# Substitutions in a minibinder against an activator of Hsp90 ATPase-like protein

The target was an activator of Hsp90 ATPase-like protein from Solirubrobacter.

Target sequence: MPVVNRDVVLPCDRERAWELITEPAELEEWFGEAVEFEAAEDAPLRVRDGDQTREGVVEEVTEGERIVFRWGDSRVEWRLEDAVSGTRFLVTEHRYARDTVTWGPKLLALSAASALCLA

Starting binder sequence: GLTPKEAYEELKKKMEEHLKKFPNPESEKVFKKFLKDFKKHPEALLKLYPQFKQILQEMMKDAEEAKQ

Predicted structure:
């Protein structure tokens, strides 16, 4: 069963990293458009990803640490870990369908946004 | 070592080569914004340059695999 693992280090503290991955306005800078997202168990989510609207549900939340959500046939885990130069953001996706998220462009945008907010 | 301007130009070249080989509207949008923002702040670019290079390498690898 295919699993995608990606990680980046964000040059910011955990509180700021949590904002970047949970606030709809921040998510709109890197994750997708027209974001509806709440870091709460059973909360619905919706994001326009290119020409597709992706809908799902948040399954698990540990504030400041971990979010699990499901959309379509994919299950995604976002984790934050302390790192020497900031906060590590880890993405794990269990792919059950061929039309899953391509994380490269999103993580490039997130990393860029985090770097530009320094200083 | 690389100067901030040299790092910017290297990433710009890699992004342009990527889009020529694998045209993609999402990647193009992200690259255009990236280049616009870091043209103003190349020092911030240099701080994360190895990570930006790694992400671009992974994107190229993913695009090659998807094409197969």
């Amino acid at each position: 069963m295919p699993v995608v693992n990606r990680d980046v280090v964000l040059p910011c503290d955990r509180e700021r990293a949590w904002e970047l991955i949970t606030e709809p306005a921040e998510l709109e800078e890197w994750f997708g458009e027209a974001v509806e997202f709440e870091a709460a168990e059973d909360a619905p989510l919706r994001v326009r990803d290119g020409d597709q609207t992706r809908e799902g549900v948040v399954e698990e939340v540990t504030e400041g640490e971990r979010i699990v959500f499901r959309w379509g046939d994919s299950r995604v885990e976002w984790r934050l870990e302390d790192a020497v130069s900031g906060t590590r953001f880890l993405v794990t996706e269990h792919r059950y369908a061929r039309d899953t998220v391509t994380w490269g462009p999103k993580l490039l945008a997130l990393s860029a946004a985090s770097a530009l907010c320094l200083a | 070592g690389l100067t901030p301007k040299e790092a910017y130009e290297e990433l710009k070249k890699k992004m342009e080569e990527h889009l020529k080989k694998f045209p993609n509207p999402e990647s193009e949008k992200v690259f255009k914004k990236f280049l616009k923002d870091f043209k103003k702040h190349p020092e911030a670019l240099l701080k994360l340059y190895p990570q930006f290079k790694q992400i671009l390498q992974e994107m190229m690898k993913d695009a090659e695999e998807a094409k197969q």

Nothing here was measured; all structures and binding effects are computational predictions.

## Trial 1: E26L and D62L

The E26L, D62L variant was predicted to bind less tightly than its parent, the starting design. On the binder's second helix, E26 had formed a salt bridge with target K106 while lying near the like-charged target D49. On the third helix, D62 had paired with target R6. Leucine carries no charge: L26 packed against target P105, and L62 hardly reached R6. The lost charge pairs probably outweighed a new one between binder K33 and target E29, although the two substitutions could not be judged separately.

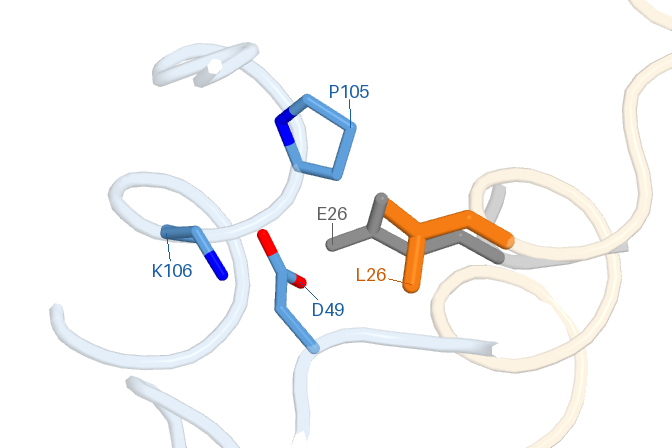
E26L near target D49, P105 and K106, with the old side chain gray, the new one orange and target residues blue. Here and below, any dashes link polar atoms that lie close in one sampled model; a bond that most other predictions lack is treated as absent in the text.

## Trial 2: F31V and M59F

With F31V and M59F, the modelled association was much weaker than the parent's. Binder F31, on the second helix, had rested on target L108, but the smaller valine made no lasting contact. On the third helix, M59 had covered target G104 and P105, whereas phenylalanine lay against P105 and L108. Binder Q51 and F52 also lost packing against the target, despite gains elsewhere. A gap at position 31, a rigid ring at 59, or both may have disturbed the fit.

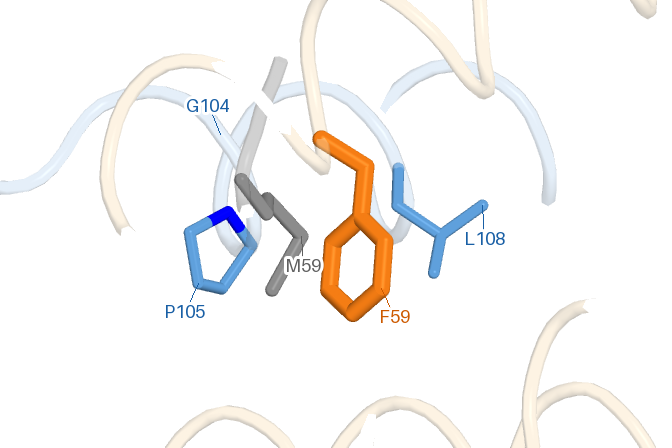
M59F beside target G104, P105 and L108.

## Trial 3: D62Y

For D62Y, binding was expected to fall. The binder's aspartate had offered a negative charge to R6, on a target strand, and tyrosine only grazed that arginine. Both neutral replacements tried here had now broken the salt bridge, and this one did so without a second substitution, suggesting that the charge pair mattered.

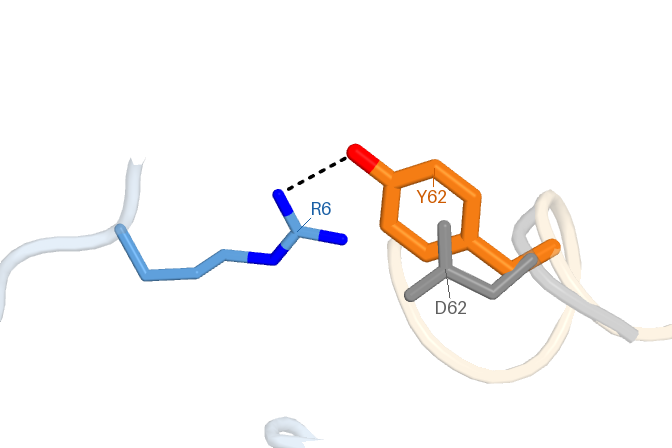
D62Y beside target R6.

## Trial 4: I55L

The predicted interaction of the I55L variant kept about the strength of the parent's. Binder I55, on the third helix, lay against target V8 and L108, spanning a strand and a helix. Leucine kept both partners and also reached target L107. Its similar size and hydrophobicity apparently served equally well, and the parent was retained.

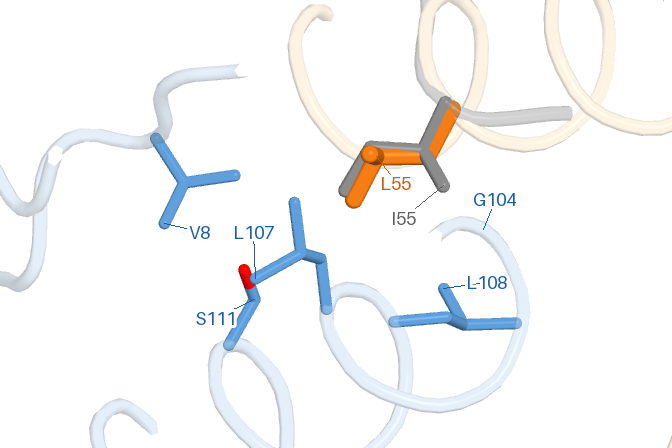
I55L among target V8, G104, L107, L108 and S111.

## Trial 5: I55A

The I55A variant was predicted to associate far less readily than the parent. Alanine lost the isoleucine's contact with target V8 and scarcely met target L108. Binder Q51 also came away from V8, and F52 from L108, although M59 picked up L108. A methyl group was probably too small to fill this hydrophobic space and support the packing around it.

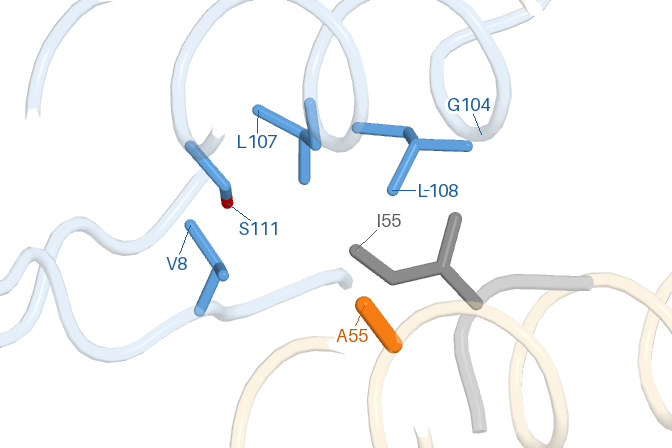
I55A among target V8, G104, L107, L108 and S111.

## Trial 6: V30L

V30L was expected to make binding neither stronger nor weaker. At this position on the binder's second helix, valine and leucine both contacted target P105 and L108. Elsewhere, binder I55 gained target L107, while binder K29 lost its salt bridge to target E33. The site seemed to accept a larger aliphatic side chain without rewarding it, and V30 stayed.

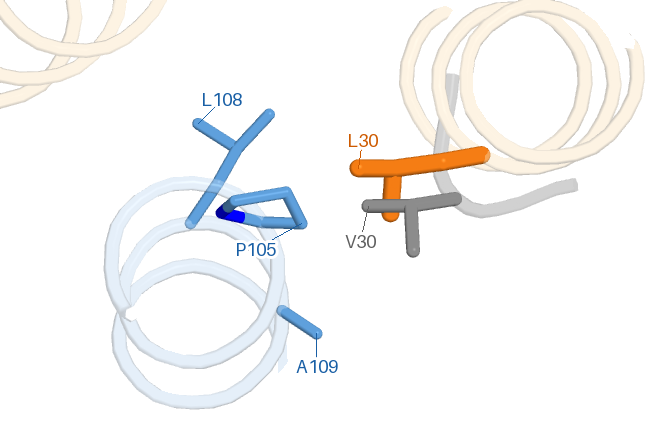
V30L near target P105, L108 and A109.

## Trial 7: M59H

The M59H variant bound less tightly than the parent in the prediction. Histidine sat against target G104 and P105 just as methionine had, and binder E26 gained target G50, so the contacts alone did not explain the decline. Possibly a flexible, nonpolar chain suited this end of the target helix better than a polar ring.

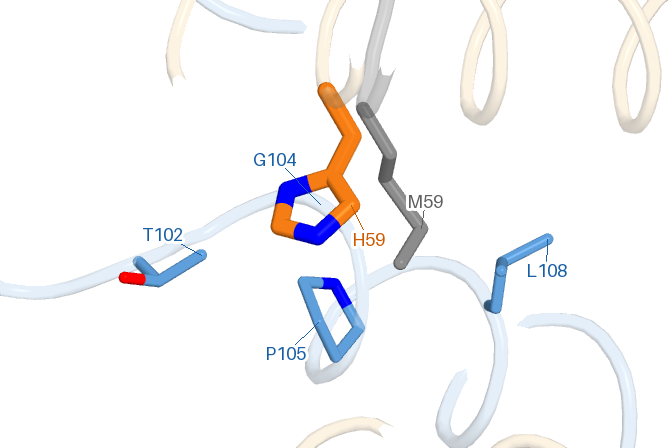
M59H near target T102, G104, P105 and L108.

## Trial 8: K47F

With K47F, the computed association was about as strong as the parent's. Binder K47, early in the third helix, had no persistent partner on the target. Phenylalanine reached target L118, a chemically reasonable match, but this contact was perhaps too peripheral to matter. The starting design remained the parent.

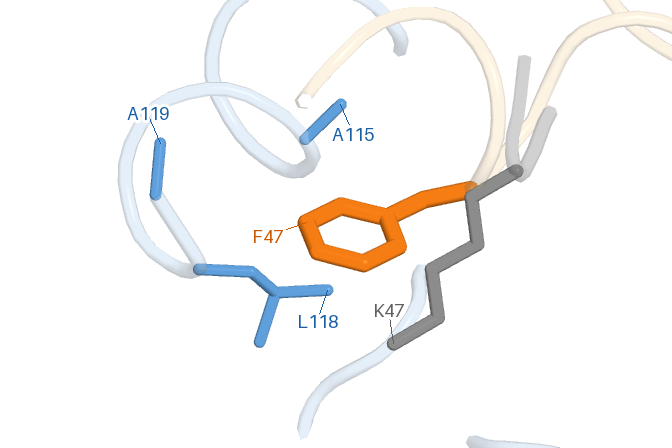
K47F near target A115, L118 and A119.

## Trial 9: I55P

For I55P, binding was expected to fall sharply. Proline kept none of the isoleucine's packing on target V8 and L108, and the binder shifted on the target. Binder Q51 lost V8, and F52 lost target S111 and A112, although binder L48 now met S111. Proline lacks the amide hydrogen needed within a helix, so backbone strain may have compounded the loss of bulk seen with alanine.

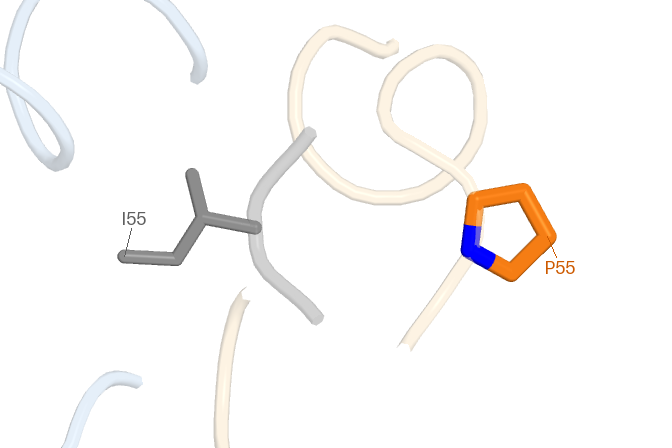
I55P, with the old binder superimposed on the new pose and no target residue near enough to draw.

## Trial 10: A44P

The predicted interaction of the A44P variant gained strength over the parent's. Binder A44, near the start of the third helix, had only brushed target A115, whereas proline packed against it. Binder L45 gained target A112 and L116 as F38 lost them; binder L48 lost A115, and E26 gained target G50. Proline is often comfortable in a helix's first turn, and its ring may have helped seat this end of the binder. This variant became the parent.

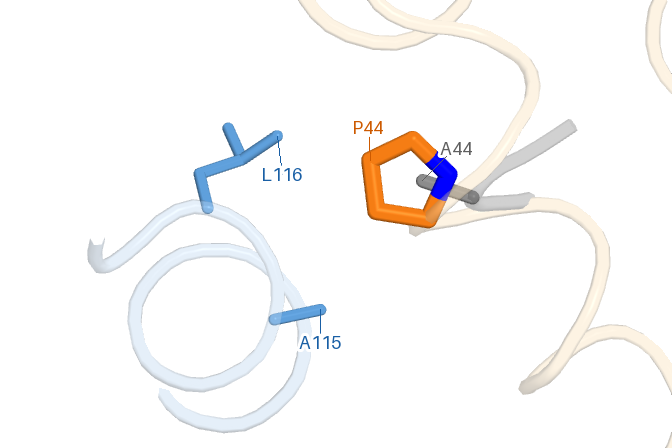
A44P beside target A115 and L116.

## Trial 11: M15Y and E26S

The M15Y, E26S variant was predicted to associate far less readily than the new parent. Binder M15, on the first helix, had lightly touched target L108, and tyrosine made no consistent target contact. E26 had packed against G50 in a target loop, which the shorter serine hardly reached. Despite some new contacts, binder P44 lost target A115 and binder Q51 lost its hydrogen bond to target S111. These distant changes suggested a wider disturbance, which could not be assigned to either substitution.

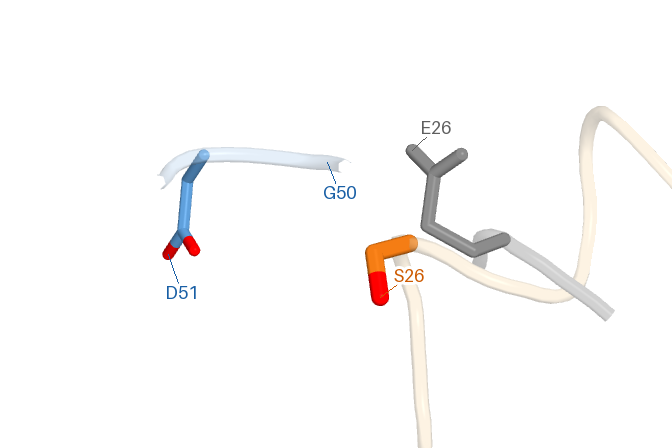
E26S near target G50 and D51.

## Trial 12: E26I

E26I was expected to leave binding neither stronger nor weaker. Isoleucine rested on target G50, as the binder's glutamate had. In this parent, therefore, the charge at position 26 appeared dispensable, at least when the replacement still reached the target loop. With no clear gain, E26 was kept.

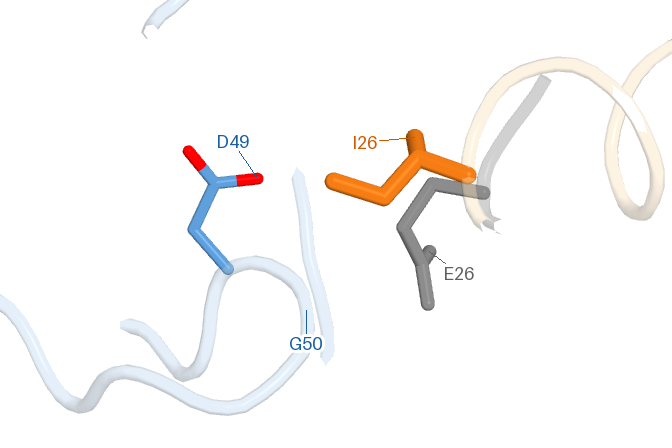
E26I near target D49 and G50.

## Trial 13: E58D

The E58D variant was modelled as binding about as tightly as the parent. Binder E58, on the third helix, made only glancing contact with target R6, and so did the shorter aspartate. Neither acid formed a salt bridge there, which probably left little to lose by shortening the chain. The parent stayed.

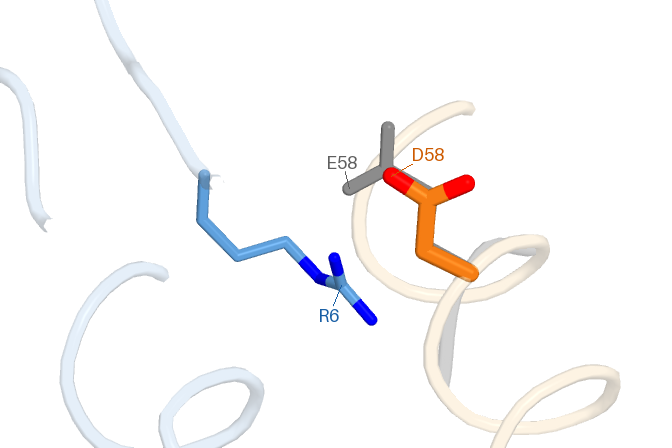
E58D near target R6.

## Trial 14: L45H and E58Q

With L45H and E58Q, the predicted association was stronger than the parent's. Early in the binder's third helix, L45 had contacted target A112 and L116, while histidine lay against A112 and A115. The small alanines may have left room for its flat ring. Neutral Q58 packed against target R6, which glutamate had hardly engaged.

Binder P44, K47 and L48 also gained target A119, L118 and A115, respectively, while binder D37 lost target L116 and I55 lost target G104. A closer fit at the far end of the target helix may have helped, but neither substitution was tested alone. Both were carried into the new parent.

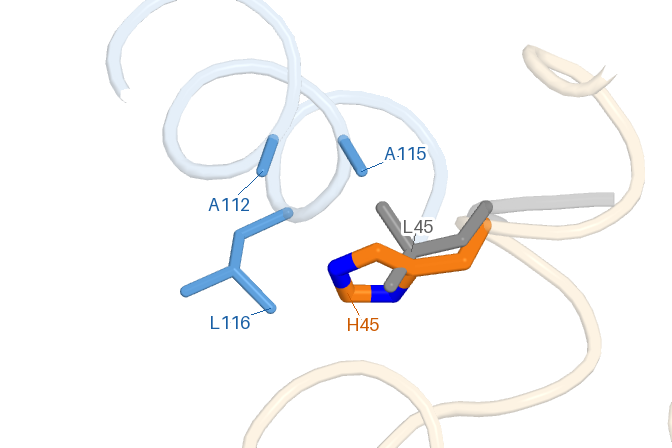
L45H beside target A112, A115 and L116.

## Trial 15: F52Y

For F52Y, binding was expected to hold. On the binder's third helix, tyrosine preserved the phenylalanine's packing against target L108, S111 and A112. Binder Q51 lost its hydrogen bond to S111, while binder K29 gained a salt bridge to target E33. The shared aromatic ring probably did the work, with no net benefit from the hydroxyl, and F52 was retained.

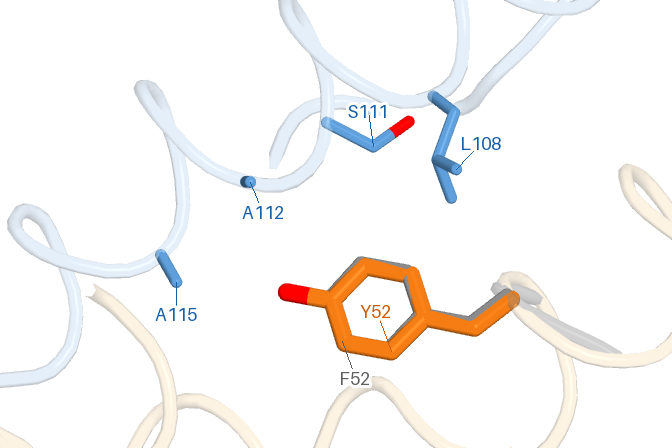
F52Y among target L108, S111, A112 and A115.

## Trial 16: K14M

The computed interaction of the K14M variant kept about the strength of the parent's. Position 14 lay on the binder's first helix, where neither lysine nor methionine made sustained contact with the target. That probably explained why removing the charge mattered so little, and the substitution was not adopted.

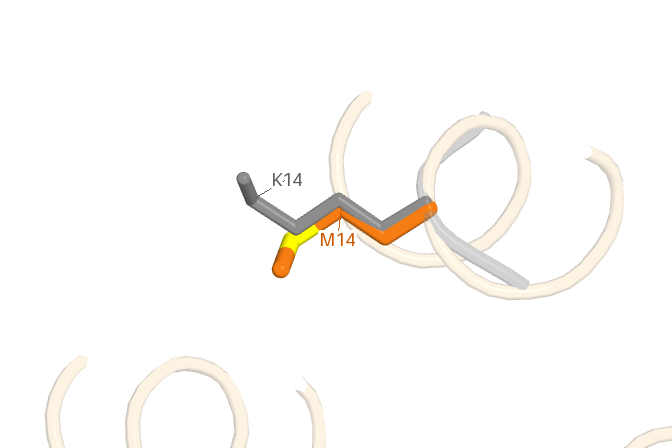
K14M, with no target residue near enough to draw.

## The final design

The best design came from trial 14 and carried A44P, L45H and E58Q. It was predicted to bind far better than the starting design, and its interface was modelled with confidence.

Final binder sequence: GLTPKEAYEELKKKMEEHLKKFPNPESEKVFKKFLKDFKKHPEPHLKLYPQFKQILQQMMKDAEEAKQ

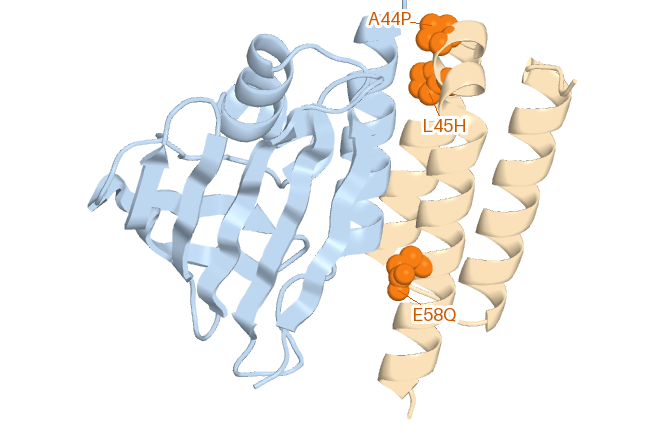
The whole final complex, with the target pale blue, the binder pale orange and side chains that differ from the start as orange spheres.

## What the target wants from a binder

The predictions favored hydrophobic coverage of the target helix from G104 to L118, together with V8 on the nearby strand. Binder position 55 needed a large aliphatic side chain, isoleucine or leucine, against target V8 and L108. Position 52 accepted phenylalanine or tyrosine, and position 30 valine or leucine. Binder F31 and F34 also covered target L108, although neither was varied alone, and methionine was preferred to histidine at 59, over target G104 and P105.

Toward target A112 through A119, the predictions favored proline at binder position 44, with H45 and L48 packing alongside. H45 was supported only together with Q58, which lay against target R6. Among polar contacts, the evidence best supported keeping binder D62 paired with R6. Binder Q51, never substituted, hydrogen-bonded to target S111 and the backbone of V9.

The changes to avoid were alanine or proline at binder position 55, loss of the acid at 62, histidine at 59, and the pairs F31V with M59F and M15Y with E26S. Simply adding hydrophobicity at the margins, as at binder positions 14, 26 and 47, brought no predicted gain.